Side-chain swaps in a minibinder against an ATPase domain protein

The target is a histidine kinase/HSP90-like ATPase domain-containing protein from Actinomycetota.

Target sequence, possibly a single domain of the protein: MKDNGEVIRLRVPAEQFSRQLIRLAVYLVASRMDFNLAQLEDLRIAIDEASNYAVVHSAERSNLEVEIQPGKEYLEIVVTSRLAENGEARSVVPESFSRMIMESVVDAVDLEREESTCRISLRKRRDE

Starting minibinder sequence: PSPGEQAEIERQRKAIKREVHKKRLAIIAGALGAFRRAVQAGSRALIEKAMEDFRQNLQALAREEKRKLDGV

Modelled complex:
């Protein structure tokens, strides 16, 4: 079994308050990777939007699973949540809007909704 | 180009990127505000307009950035 030991994993309640913890974790990891202030602001915008989308579509009393993977050239962040039944019908935030915001500040966004799971993957390159 | 000329080119490119980043943040802030207002109004047409305006503003900024960088 090969474990790089580089993935940081958080499991937090799917609530708006938890987004503060996620933001802080991403900020600390990105700072250690020498992201500059502009890139840190970009990451903050992206993770704020990803975590908001995940929370507003999440099932009651569920959790967010967050993976933060520092790489040599990229920081990858994955937010996974369990979808509420009829989650799209209960949200005023369209997926396309959230995707556009995230795509404007990071290099790659993957937003997938399958069965009862929502998975948002963000990638930001360190050197630009 | 000489090392001095290359350093000047990089300084100009960095300045352009800082300017563009500031404009991008302003565009994002405007989009979030317009979107919030459209949702509060309950208007799908306004939501779609906010998203299209956001897309167009980002595309225009990308063209501006390319033009300025090509001129260095």
């Amino acid at each position: 079994m090969k474990d790089n030991g580089e993935v940081i994993r958080l499991r937090v309640p799917a609530e708006q308050f938890s987004r503060q913890l996620i933001r802080l974790a991403v900020y600390l990891v990105a700072s250690r990777m020498d992201f500059n202030l502009a890139q840190l602001e970009d990451l903050r915008i992206a993770i704020d939007e990803a975590s908001n989308y995940a929370v507003v579509h999440s099932a009651e009393r569920s959790n967010l699973e967050v993976e933060i993977q520092p790489g040599k050239e990229y920081l990858e962040i994955v937010v996974t949540s369990r979808l509420a039944e009829n989650g799209e019908a209960r949200s005023v935030v369209p997926e396309s809007f959230s995707r556009m915001i995230m795509e404007s500040v990071v290099d790659a966004v993957d937003l997938e909704r399958e069965e009862s799971t929502c998975r948002i993957s963000l990638r930001k390159r360190r050197d630009e | 180009p000489s090392p001095g000329e290359q350093a000047e080119i990089e300084r100009q490119r960095k300045a352009i990127k800082r300017e563009v980043h500031k404009k991008r943040l302003a565009i994002i802030a405007g989009a979030l505000g317009a979107f919030r207002r459209a949702v509060q109004a309950g208007s799908r047409a306004l939501i779609e307009k906010a998203m299209e305006d956001f897309r167009q503003n980002l595309q225009a900024l990308a063209r501006e950035e390319k033009r300025k960088l090509d001129g260095v």

Every structure and every change in binding described here is a computer prediction, not a measurement.

Trial 1. Problem: With the starting design as the reference, what does R55K do in the binder's second helix? Solution: The swap is predicted to be neutral. R55 rests against the target's M100, whereas lysine only grazes it. Both side chains are long and positively charged, and the closer fit of arginine appears to add little. The reference keeps R55.

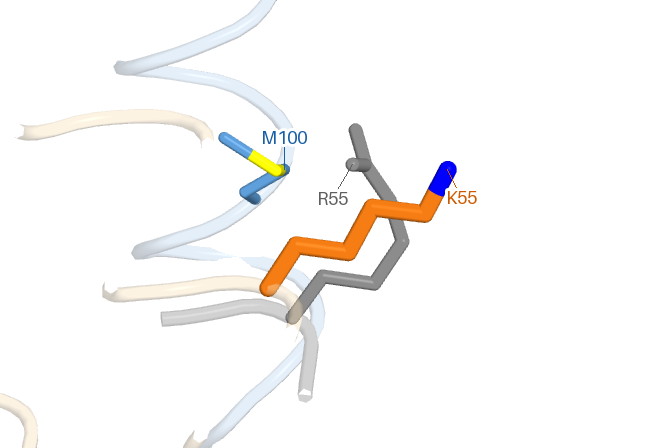
R55K beside target M100, with the old side chain in gray, the new one in orange and the target in blue. Only one of the repeated predictions is pictured each time, with dashes for its possible hydrogen bonds; the text follows the consensus of the predictions, so the two can differ.

Trial 2. Problem: How does the binder fare when R24L puts a short hydrophobic side chain in place of a charged one in its first helix? Solution: It ranks far lower. R24 only brushes the target's S104, yet with leucine the binder cannot be placed reliably on the target. So faint a contact does not explain so large a loss, and R24 stays.

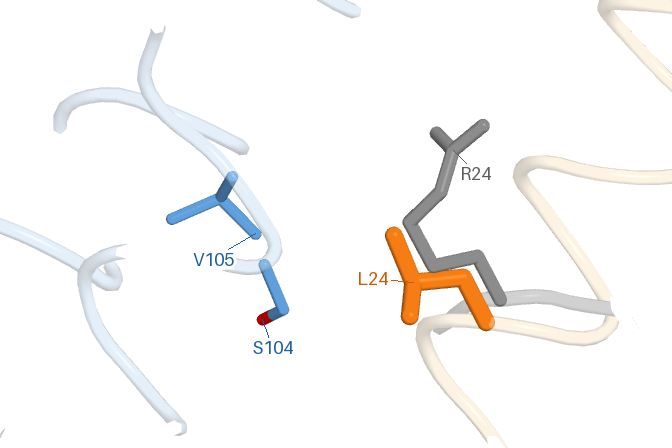
R24L with target residues S104 and V105.

Trial 3. Problem: F54L trades an aromatic ring in the second helix for a smaller, branched side chain. Which ranks higher? Solution: Leucine does. F54 lies against the target's M100 and I101; L54 holds both and adds F97, while the binder's I28 gains a contact with target I101. The smaller residue probably lets both binder helices settle more snugly on this hydrophobic stretch of target helix. F54L is carried forward in the new reference.

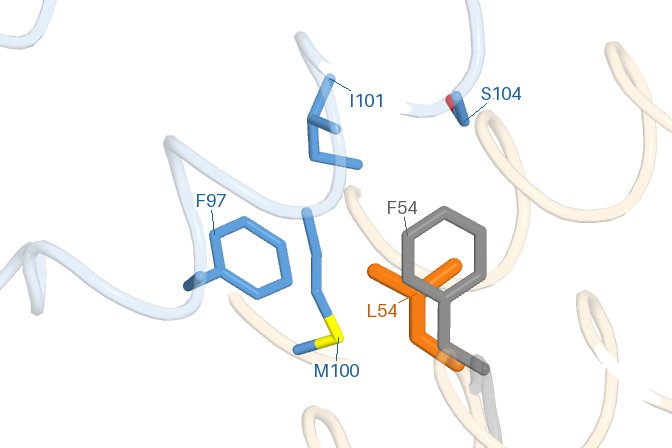
F54L among target residues F97, M100, I101 and S104.

Trial 4. Problem: What about the opposite exchange, L25F, in the first helix? Solution: It is predicted to be strongly deleterious. The ring keeps leucine's contact with the target's E41 and also reaches I45, but the binder's I28 and L54 both lose hold of target I101. The added bulk may prop the binder away from the hydrophobic patch, so that a local gain costs more elsewhere. L25 is retained.

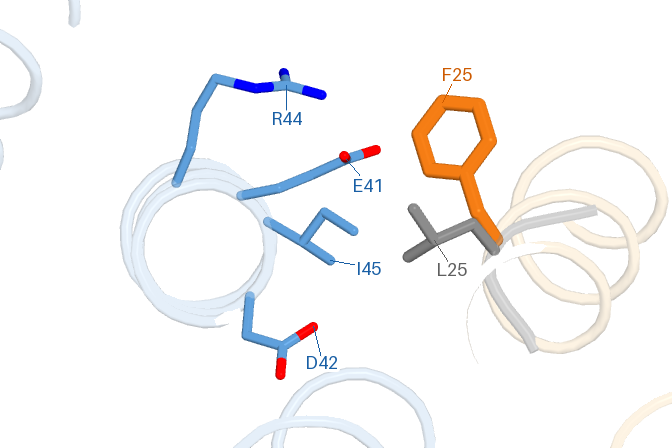
L25F near target residues E41, D42, R44 and I45.

Trial 5. Problem: How does R24L fare now that the reference carries F54L? Solution: Again it ranks far lower. In this reference, R24 sits against the target's S104. The variant docks differently, with L24 against target L37 and L40. Taken together, the two trials suggest that arginine helps set the binder's orientation, and that a leucine here may seek out a different hydrophobic surface. The swap is dropped.

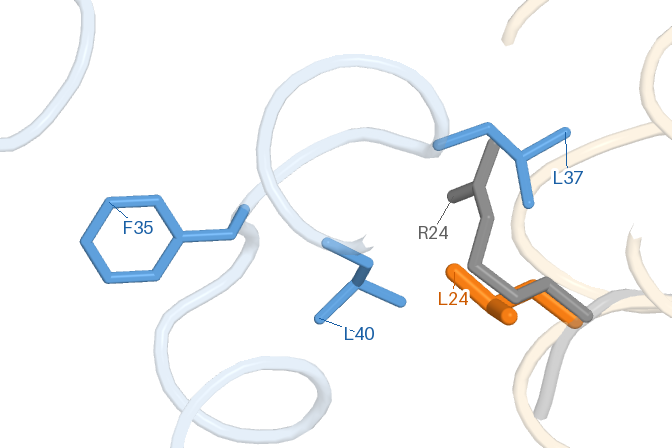
R24L with target residues F35, L37 and L40, the old binder superimposed on the new pose.

Trial 6. Problem: What happens when L58F brings an aromatic ring into the second helix? Solution: The swap is predicted to be harmless. L58 meets the target's S104, and F58 spans both S104 and M100. The binder's R24 also gains a hydrogen bond to the backbone of target S104. There seems to be room for a larger nonpolar residue, but the added contacts bring no clear advantage, so the reference keeps L58.

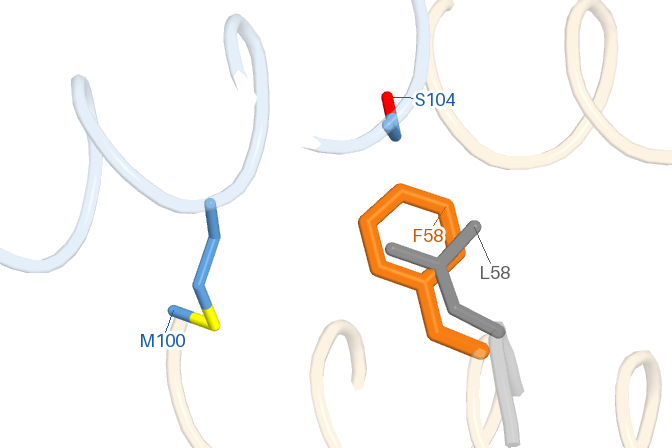
L58F beside target residues M100 and S104.

Trial 7. Problem: And what of proline at the same position, L58P? Solution: This is predicted to be very harmful. Where leucine leaned on the target's S104, there is now no dependable bound arrangement to inspect. Proline lacks the backbone amide hydrogen that a helix uses for hydrogen bonding, so it probably distorts the second helix. The reference is unchanged.

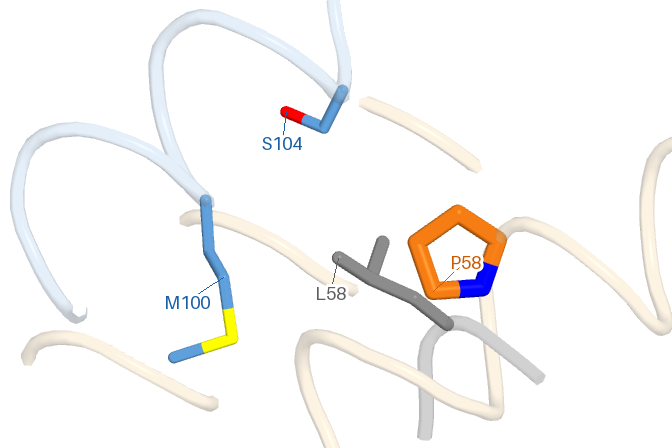
L58P with target residues M100 and S104.

Trial 8. Problem: L54K places a long, positively charged side chain in the second helix. How does it compare with the reference? Solution: It ranks far lower. L54 nestles among the target's F97, M100 and I101, while the lysine variant finds no convincing way to dock. None of those target side chains can balance a charge, so burying lysine there is likely to be costly. L54 remains.

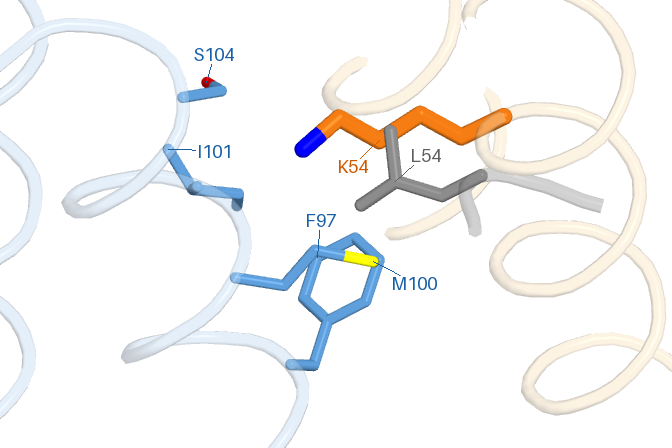
L54K with target residues F97, M100, I101 and S104.

Trial 9. Problem: Does it matter where a side chain branches, as with I28L in the first helix? Solution: Here the change is predicted to be neutral. I28 contacts the target's I101, and leucine preserves that contact while extending to I45. The two isomers are similarly hydrophobic, and either shape appears to suit these nonpolar neighbours. The reference keeps isoleucine.

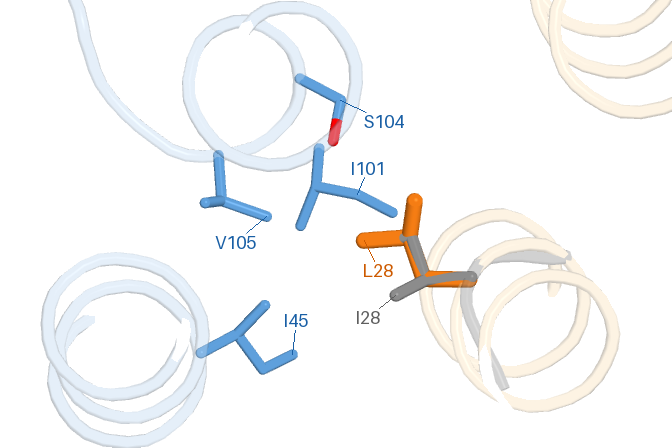
I28L among target residues I45, I101, S104 and V105.

Trial 10. Problem: What follows from L58Y, which gives the second helix a ring bearing a hydroxyl group? Solution: The swap is predicted to be strongly deleterious. Y58 keeps the contact with the target's S104, forms a hydrogen bond to it and reaches M100. Elsewhere, though, binder L25 parts from target E41, and binder R55 from target M100. Since phenylalanine is tolerated here, the hydroxyl is the likely cause: accommodating it may shift the binder at a cost that the hydrogen bond does not repay. L58 stays.

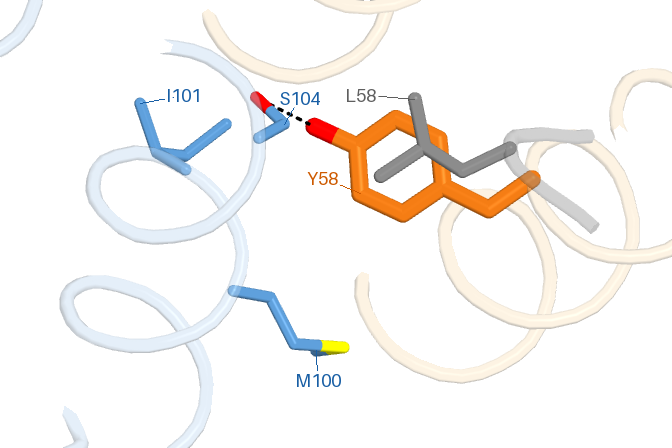
L58Y near target residues M100, I101 and S104.

Trial 11. Problem: Where does L58D, with its short acidic side chain, rank? Solution: Far lower than the reference. Leucine's packing against the target's S104 gives way to a complex too uncertain to interpret. Aspartate is a poor helix former and offers little nonpolar surface. Across all the swaps tried here, position 58 seems to need a nonpolar residue that sits comfortably in a helix, and leucine is kept.

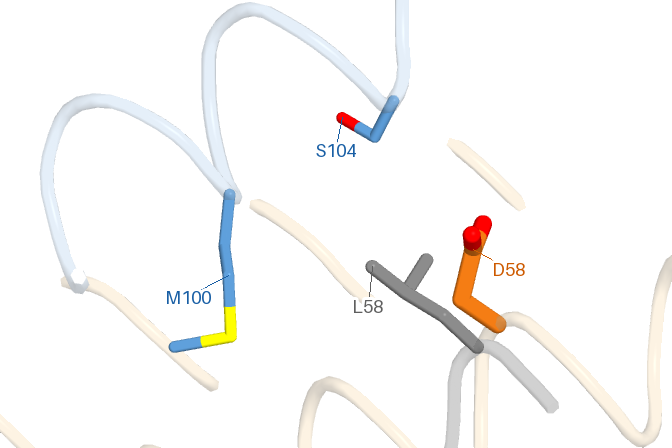
L58D with target residues M100 and S104.

Trial 12. Problem: F35M replaces a rigid ring in the first helix with a flexible, unbranched side chain. What is the effect? Solution: It is predicted to be beneficial. F35 covers V93 and P94 in a target loop, along with F97 in the adjoining helix. M35 keeps V93 and F97 but gives up P94, and the binder's I47 now lies against target V92 and P94. The slimmer methionine may let the second helix approach the loop. The reference becomes F35M+F54L.

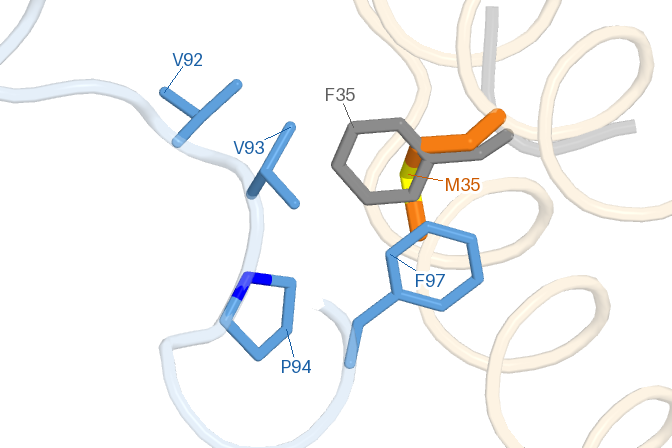
F35M among target residues V92, V93, P94 and F97.

Trial 13. Problem: What does methionine do one turn earlier in the first helix, as L32M? Solution: This swap is predicted to be neutral. L32 presses on the target's I101, whereas M32 only skims E49, F97 and I101. Lighter contact spread over a wider area appears to be worth about as much as leucine's closer fit. The reference retains L32.

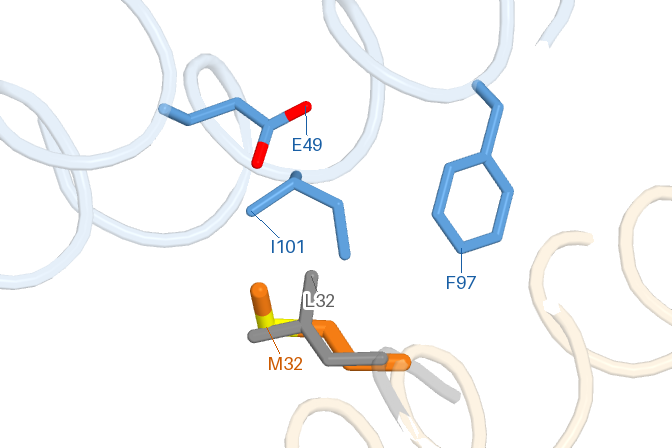
L32M near target residues E49, F97 and I101.

Trial 14. Problem: How does a larger, partly polar residue fare there, in L32Y? Solution: It ranks about level with the reference. Tyrosine keeps leucine's contact with the target's I101, lies against F97 and E49, and forms a hydrogen bond to E49. The position borders both nonpolar and charged target surface, which may explain its tolerance. The new hydrogen bond perhaps only replaces bonds to water, and the swap is not carried forward.

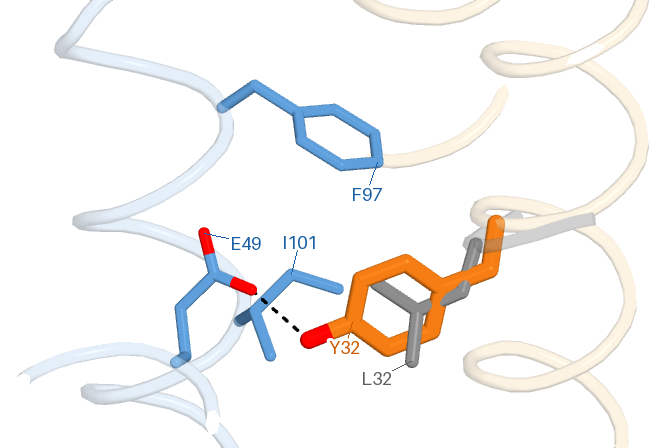
L32Y near target residues E49, F97 and I101.

Trial 15. Problem: M51I makes a side chain in the second helix shorter and branched. What changes? Solution: Little, as the swap is predicted to be harmless. M51 touches the target's P94 and F97, and isoleucine holds both while adding M100. Either hydrophobic residue seems able to cover this junction between the target's loop and helix. M51 stays in the reference.

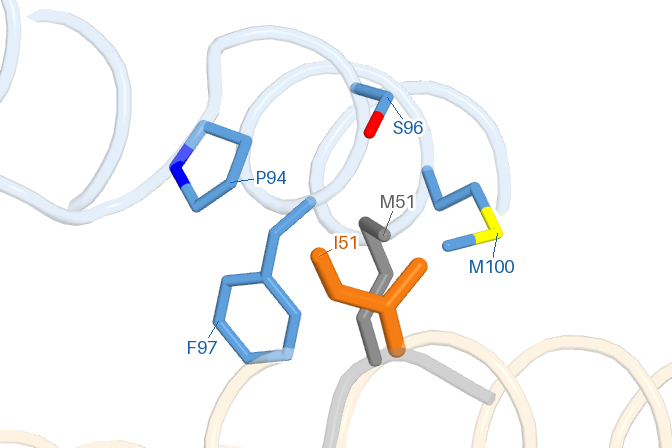
M51I with target residues P94, S96, F97 and M100.

Trial 16. Problem: What comes of I47W, which sets a broad aromatic side chain early in the second helix? Solution: The variant ranks lower. I47 fits against both V92 and P94 of the target's loop. Tryptophan keeps only P94, and although the binder's M35 now reaches that proline too, this apparently does not compensate. The flat indole may match the loop less well than a compact, branched side chain. I47 is kept.

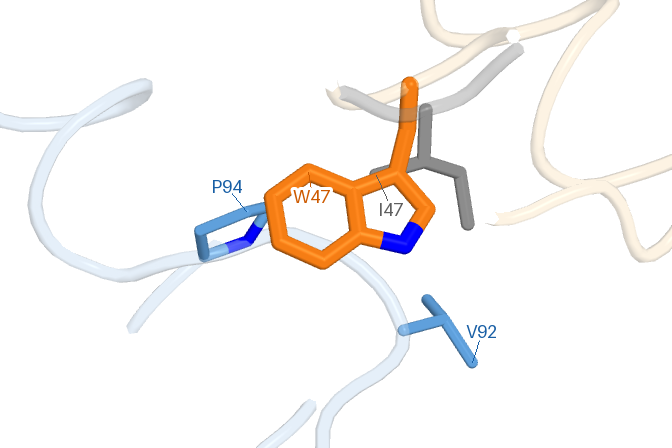
I47W beside target residues V92 and P94.

The best design overall is F35M+F54L. It ranks far higher than the start, and its interface is predicted with confidence.

Final sequence: PSPGEQAEIERQRKAIKREVHKKRLAIIAGALGAMRRAVQAGSRALIEKAMEDLRQNLQALAREEKRKLDGV

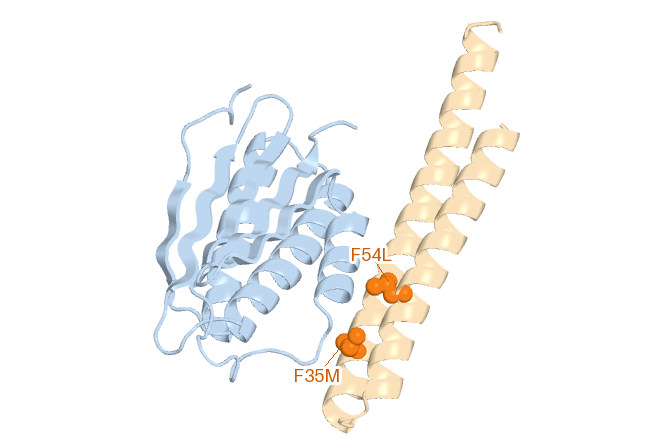
The whole final complex, with the target in pale blue, the binder in pale orange and the side chains changed by F35M+F54L as orange spheres.

What, then, does this target want from a binder? The predictions favor a closely fitted hydrophobic face over the target's F97, M100 and I101, extending onto its loop from V92 to P94. On the binder, leucine at 54 and methionine at 35 each rank above phenylalanine. I28, A31, L32 and M51 complete the cover of the target helix, while the compact V39 and I47 meet the loop. Binder positions 28, 32, 51 and 55 accept the alternatives tried, without clear gain.

Around this core, the predictions favor arginine at binder position 24 and leucine or phenylalanine at 58, both next to target S104, and leucine at 25 against target E41. The binder's H21 rests on target A38 and forms a hydrogen bond to D42, though no trial tests its importance.

The choices to avoid in the binder are phenylalanine at 25, tryptophan at 47, leucine at 24, lysine at 54, and proline, aspartate or tyrosine at 58. An added contact or hydrogen bond is not enough to improve predicted binding, so each swap is best judged by how the rest of the interface fits afterwards.